# Mutating a minibinder against an Endozoicomonas OB-fold protein

The surface this minibinder covers is a set of strands and neighbouring loops on an OB-fold domain-containing protein from the bacterium Endozoicomonas. Lysines and arginines there surround a nonpolar patch near the end of the chain. All structures and binding outcomes below are computed, not measured.

Target: MKGLFFSGLCLLSLPAFSENYFPLPSPVASSEAHDYKKQSIDQVIEKSDDEELVRLSGQIIKKLKCSTYLFRDKTGEIQIQIEDDDIPQKGLLFGSPTIIKGEVTKNPSKPIVVEAEKIRYIF

Starting binder: QQEALERLIQELFNERMRDYFAEEGEEEEEESEEAREEREDARELFRENWPQGKAAVLRRRAARAAQ

Backbone model:
Amino acid sequence: MKGLFFSGLCLLSLPAFSENYFPLPSPVASSEAHDYKKQSIDQVIEKSDDEELVRLSGQIIKKLKCSTYLFRDKTGEIQIQIEDDDIPQKGLLFGSPTIIKGEVTKNPSKPIVVEAEKIRYIF
Amino acid sequence: QQEALERLIQELFNERMRDYFAEEGEEEEEESEEAREEREDARELFRENWPQGKAAVLRRRAARAAQ
């Protein structure tokens, strides 16, 4: 055996090397930052999975507690978490039309929250 | 009449988008469907909320003229 010769690896190349290459892990550098799914608040509550990336359109209404705010659209209200580093340089504009991109957090014993990653004011 | 207003609002939205990406140091990408959908969401919010957002738009244009 020319053990390190490995040779088998080369021959395997044909079939793709990873038996589950369909669906393939994507070693491609996927830009997850642009893969936010548009959802309304009621859809987040009813349908979104924990850790799902979502895009919400609505308004920040008021602060609830440290780093936690109430966000509202036409379908309902949801808590969002905005860390200090993610607050836009203008600050938070309550009542202004806003797009939030972030990650859903669903835990059985806690309110559903969207952890904001980007905040974009329309005006 | 109303169509002219809608056209103006569309033009001002396009201007706002250019300003937004310039401020962020980013280029707008129209290649991905997600980027296109986000632009459509932003446009709808801009149009729906134009009465309340008008002052901000005009203020920004005046500030730009005064550079």
């Amino acid at each position: 055996m020319k053990g390190l010769f490995f040779s088998g690896l080369c021959l395997l190349s044909l079939p793709a090397f990873s038996e589950n290459y369909f669906p393939l892990p994507s070693p491609v550098a996927s830009s997850e930052a642009h893969d936010y799914k548009k959802q309304s608040i009621d859809q987040v509550i009813e349908k979104s999975d924990d850790e799902e990336l979502v895009r919400l359109s609505g308004q920040i209404i008021k602060k609830l507690k440290c780093s936690t705010y109430l966000f509202r659209d036409k379908t309902g209200e949801i808590q969002i978490q905005i860390e200090d580093d993610d607050i836009p340089q203008k600050g938070l504009l309550f009542g202004s039309p806003t797009i939030i991109k972030g990650e859903v957090t669903k835990n059985p014993s806690k309110p559903i929250v969207v952890e904001a990653e980007k905040i974009r004011y329309i005006f | 009449q109303q169509e002219a207003l809608e056209r103006l609002i569309q033009e001002l939205f396009n201007e706002r988008m250019r300003d937004y990406f310039a401020e962020e140091g980013e280029e707008e990408e129209e290649e991905s469907e997600e980027a296109r959908e986000e632009r459509e969401d932003a446009r709808e919010l801009f149009r729906e909320n134009w009465p309340q957002g008008k002052a901000a738009v005009l203020r920004r244009r005046a500030a730009r003229a005064a550079q």

Each design mutates the incumbent, the best binder so far, and is compared with it.

## Y20V

It seems from the prediction that the Y20V variant binds much less strongly than the incumbent. Tyr20, in the binder's first helix, lies against target Arg120, which valine only grazes. The short, branched side chain probably cannot replace the ring's broad surface.

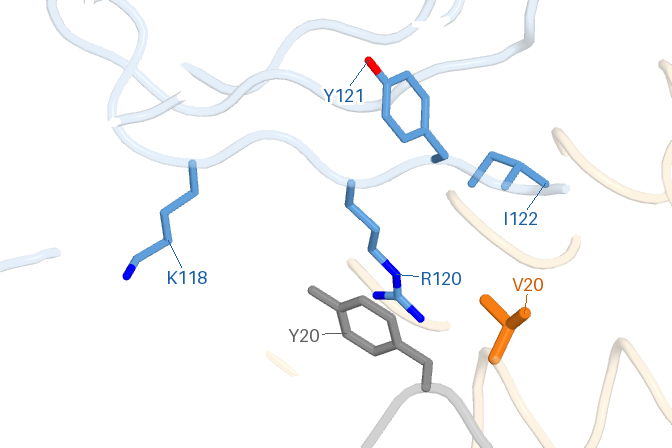
Y20V near target Lys118, Arg120, Tyr121 and Ile122, with the old side chain gray, the new one orange and target residues blue. Only one of the repeated predictions is pictured each time, with dashes for its possible hydrogen bonds; the text counts only contacts that most of the models share.

## E38D

The E38D mutation compromises predicted affinity. Binder Glu38, in the second helix, rests against target Arg55 and Lys101 and forms salt bridges with Lys101 and Arg120. Aspartate pairs with Arg55 and Lys101 but loses Arg120, suggesting that reach matters as well as charge.

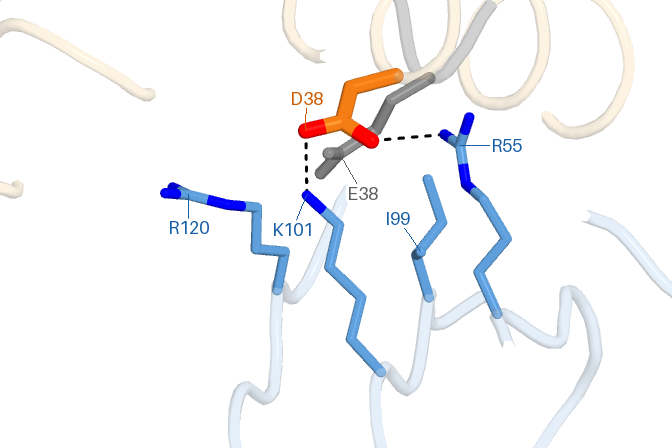
E38D with target Arg55, Ile99, Lys101 and Arg120.

## F46L

F46L versus the incumbent in modelled binding: a large advantage to the incumbent. In the second helix, Phe46 touches target Ile122 and Phe123, while leucine keeps only Phe123. The ring may be needed to span both.

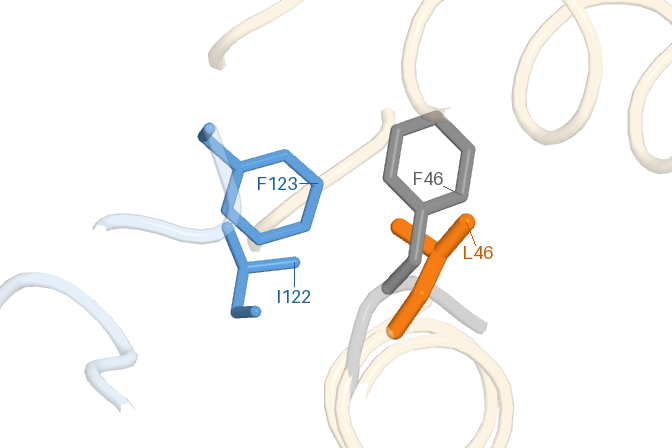
F46L beside target Ile122 and Phe123.

## E38K

Relative to the incumbent, E38K makes the predicted interaction far weaker. The variant cannot be placed reliably on the target, so its contacts are unknown. Repulsion is a likely cause, since a positive charge replaces the acid that faces target Arg55, Lys101 and Arg120.

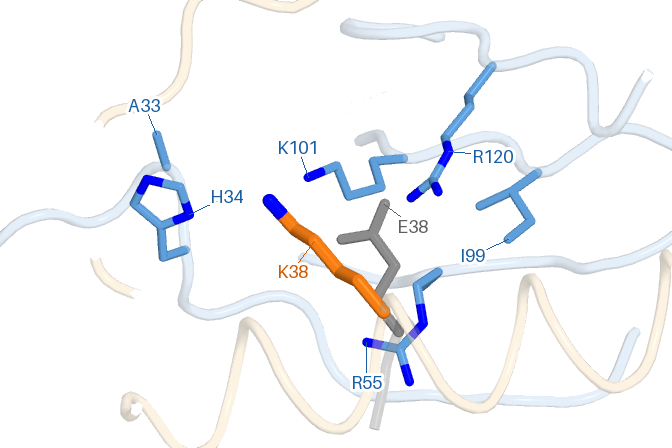
E38K, laid onto the earlier design's pose, near target Arg55, Ile99, Lys101 and Arg120.

## G53Y

The G53Y variant seems, in the model, to bind less strongly than the incumbent. Gly53, in the second helix, scarcely meets target Phe123. Tyrosine makes that contact, but binder Glu38 loses its salt bridge to target Arg120. Accommodating so large a ring may shift the helix.

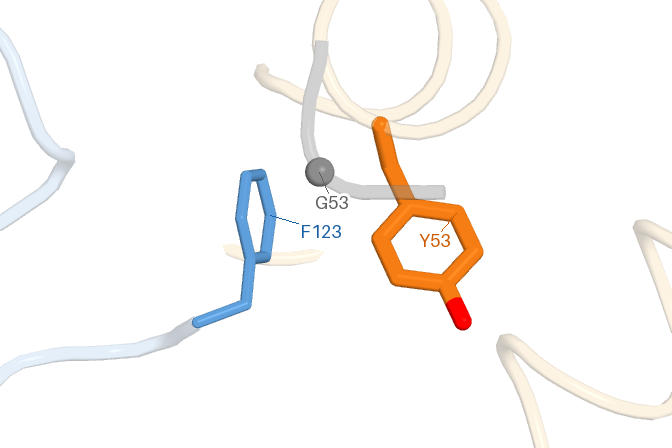
G53Y beside target Phe123.

## D41N

The D41N mutation severely compromises computed affinity. Asp41, in the second helix, forms salt bridges with target Lys38 and Arg55, and with asparagine no dependable binding pose emerges. The two side chains are similar in size, which points to the lost charge.

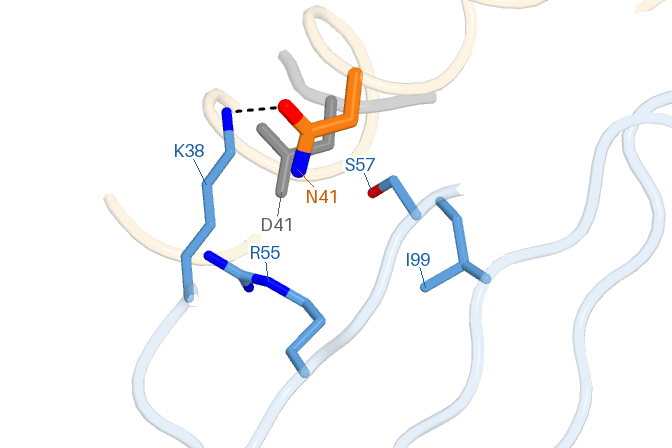
D41N with target Lys38, Arg55, Ser57 and Ile99.

## L45Q

L45Q versus the incumbent in predicted binding: the incumbent leads by a wide margin. Leu45, in the second helix, nestles against target Ser57, Ile99 and Ile122, whereas the variant's placement is uncertain. Burying a polar amide beside two isoleucines is probably costly.

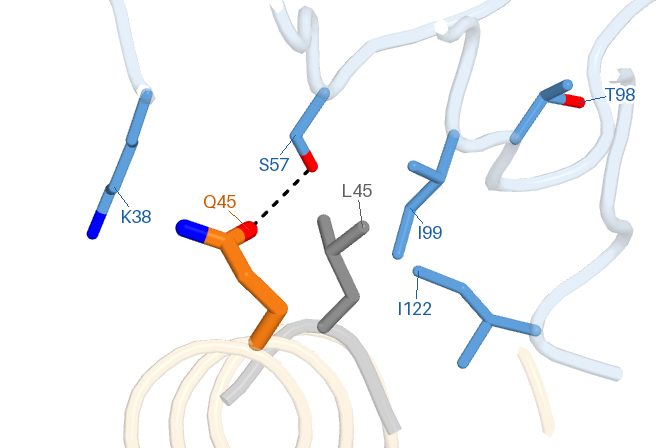
L45Q with target Lys38, Ser57, Thr98, Ile99 and Ile122.

## A42M

Relative to the incumbent, A42M weakens the modelled interaction. Ala42, in the second helix, only brushes target Ile99, Arg120 and Ile122. Methionine presses against both isoleucines, but binder Glu38 loses its Arg120 salt bridge, so the added bulk may crowd a useful pairing.

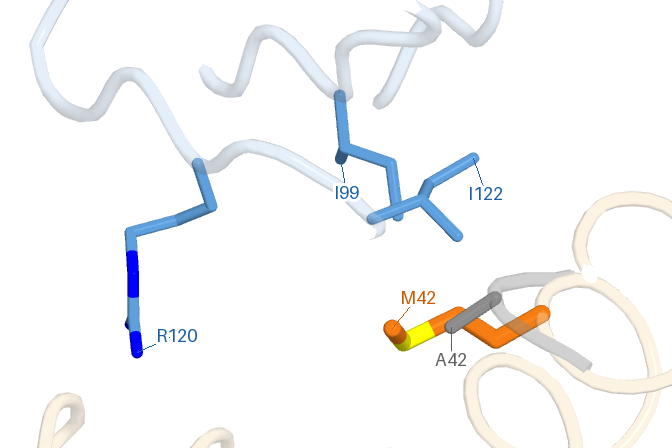
A42M with target Ile99, Arg120 and Ile122.

## E26F

It seems that the E26F variant binds more strongly than the incumbent, as computed. Glu26, in the binder's loop, pairs with target Lys118, while phenylalanine finds no lasting partner. Elsewhere, binder Glu24 and Glu37 gain salt bridges to target Arg120 and Arg55, respectively. The benefit may therefore be indirect, through a rearranged loop. E26F is carried forward.

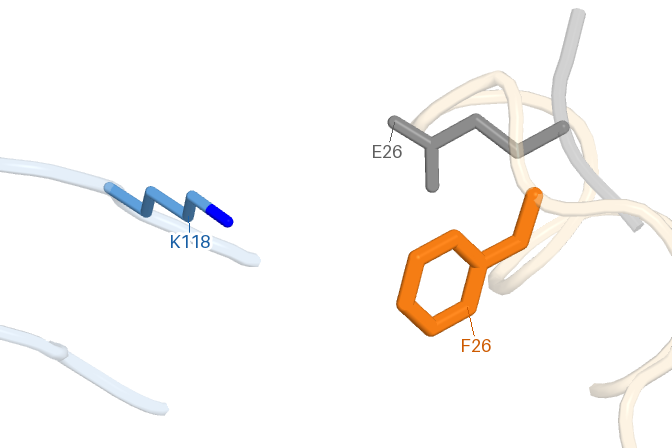
E26F near target Lys118.

## G53A

The G53A mutation boosts predicted affinity. Alanine reaches target Phe123, which glycine hardly does. Binder Arg16 and Gln52 also move against that ring, while Phe46 and Val57 leave it. A methyl group plausibly fills the gap without tyrosine's bulk, and alanine favors helices more than glycine does. The incumbent is now E26F+G53A.

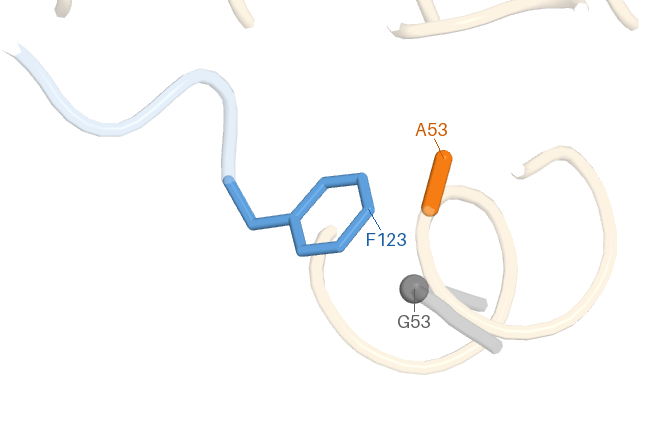
G53A beside target Phe123.

## E34Y

E34Y versus the incumbent in computed binding: a large advantage to the incumbent. Binder Glu34, in the second helix, touches target His34 and Asp35, despite sharing the latter's charge. Tyrosine contacts Asp35 and Tyr36 instead, and binder Tyr20 loses a backbone hydrogen bond to target Arg120. Removing a like-charge pairing does not rescue the design, perhaps because an acid suits the wider basic surface.

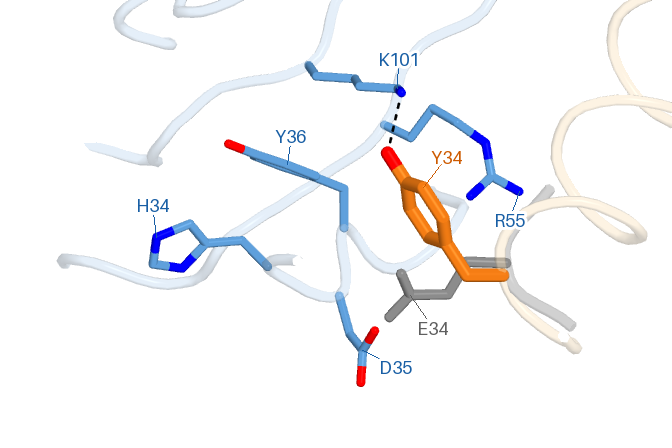
E34Y with target His34, Asp35, Tyr36, Arg55 and Lys101.

## Y20W

Relative to the incumbent, Y20W makes the predicted interaction much weaker. Tryptophan still leans on target Arg120 but lacks the backbone hydrogen bond, and binder Glu23 and Glu24 lose their salt bridges to target Arg120 and Lys101, respectively. Together with Y20V, this suggests a site that fits tyrosine's size and shape closely.

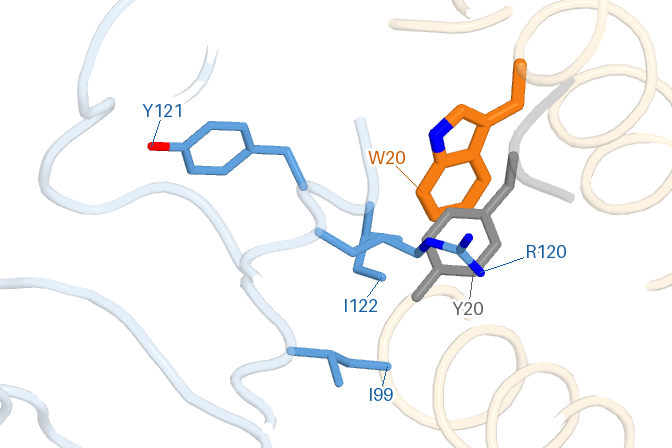
Y20W with target Ile99, Arg120, Tyr121 and Ile122.

## R16F

The R16F variant is predicted to bind far less strongly than the incumbent. Arg16, in the first helix, hydrogen-bonds to the backbone of target Tyr121 and Ile122 and lies along Ile122 and Phe123. Phenylalanine keeps the nonpolar contacts but has no side-chain donor, which likely explains the loss.

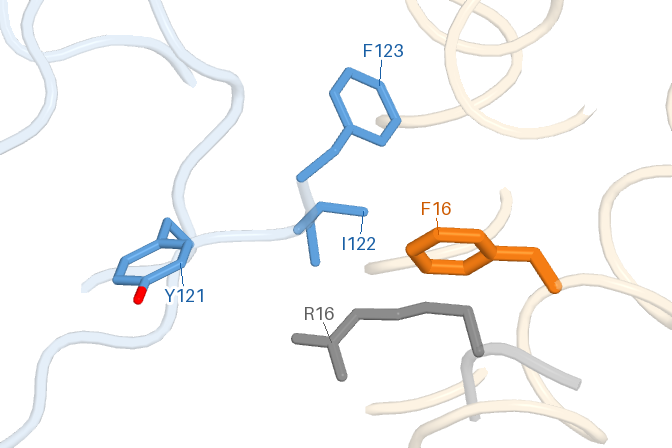
R16F with target Tyr121, Ile122 and Phe123.

## R60L

The R60L mutation sharply reduces modelled affinity. Arg60, late in the second helix, hydrogen-bonds to the backbone of target Phe123, although it sits near the like-charged Lys90. Leucine makes no consistent contact, and binder Asn49 and Gln52 slip off Phe123. The hydrogen bond appears to outweigh any repulsion.

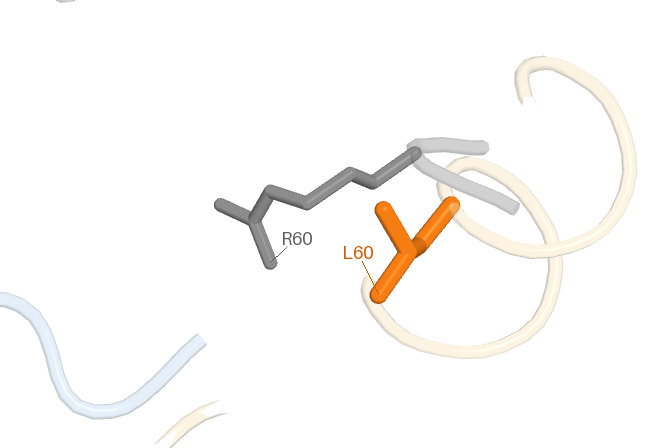
R60L, with the old binder laid onto the new pose and no target residue close enough to draw.

## L45M

L45M versus the incumbent in predicted binding: advantage to the variant. Leucine here touches target Ser57 and Ile122, and methionine adds Pro97, Thr98 and Ile99. Flexible like glutamine but nonpolar, it seems to fill the patch more fully. Binder Glu34 also gains a salt bridge to target Lys101, although Glu23 and Glu24 lose theirs. L45M is kept.

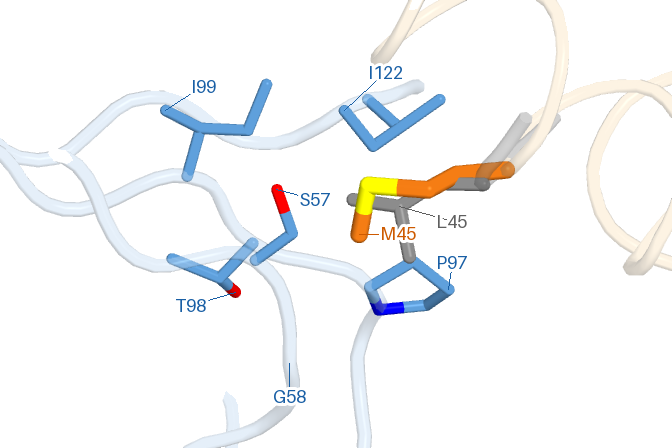
L45M with target Ser57, Gly58, Pro97, Thr98, Ile99 and Ile122.

## M17F

Relative to the incumbent, M17F makes the computed interaction far weaker. In this background, neither methionine nor phenylalanine at this first-helix position holds a contact with the target, so the contacts do not explain the result.

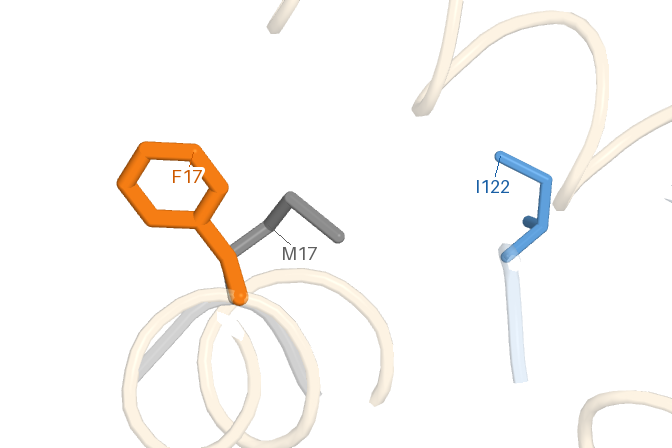
M17F near target Ile122.

## The resulting binder

The best design is E26F+G53A+L45M. It is predicted to bind far more strongly than the starting binder, and its interface is modelled with confidence.

Final binder: QQEALERLIQELFNERMRDYFAEEGFEEEEESEEAREEREDAREMFRENWPQAKAAVLRRRAARAAQ

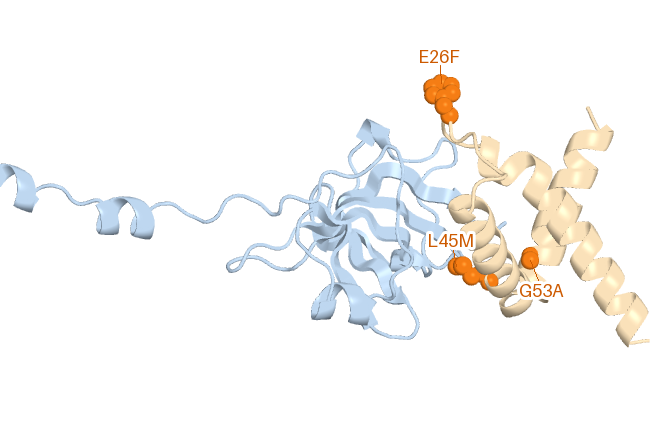
The final complex, with the target pale blue, the binder pale orange and side chains that differ from the start as orange spheres.

## What this target wants

The predictions favor a nonpolar core flanked by charged and polar anchors. At binder position 45, methionine best suits the patch around target Pro97, Ile99 and Ile122. Phenylalanine at 46 and a small alanine at 53 cover the target's Ile122 and Phe123.

The target's basic residues call for acids on the binder: Glu38 for Lys101 and Arg120, Asp41 for Lys38 and Arg55, and Glu34, which ends up paired with Lys101. Binder Arg16 and Arg60 donate hydrogen bonds to the target's terminal backbone, and Tyr20 lies against target Arg120. In the binder's loop, phenylalanine is favored over glutamate at 26, apparently indirectly.

The predictions disfavor shortening, neutralizing or reversing the anchoring acids, replacing those arginines with nonpolar residues, resizing Tyr20, shrinking Phe46 or putting a polar amide at 45. Extra bulk at 17, 42 or 53 also fares poorly, even where it adds contact.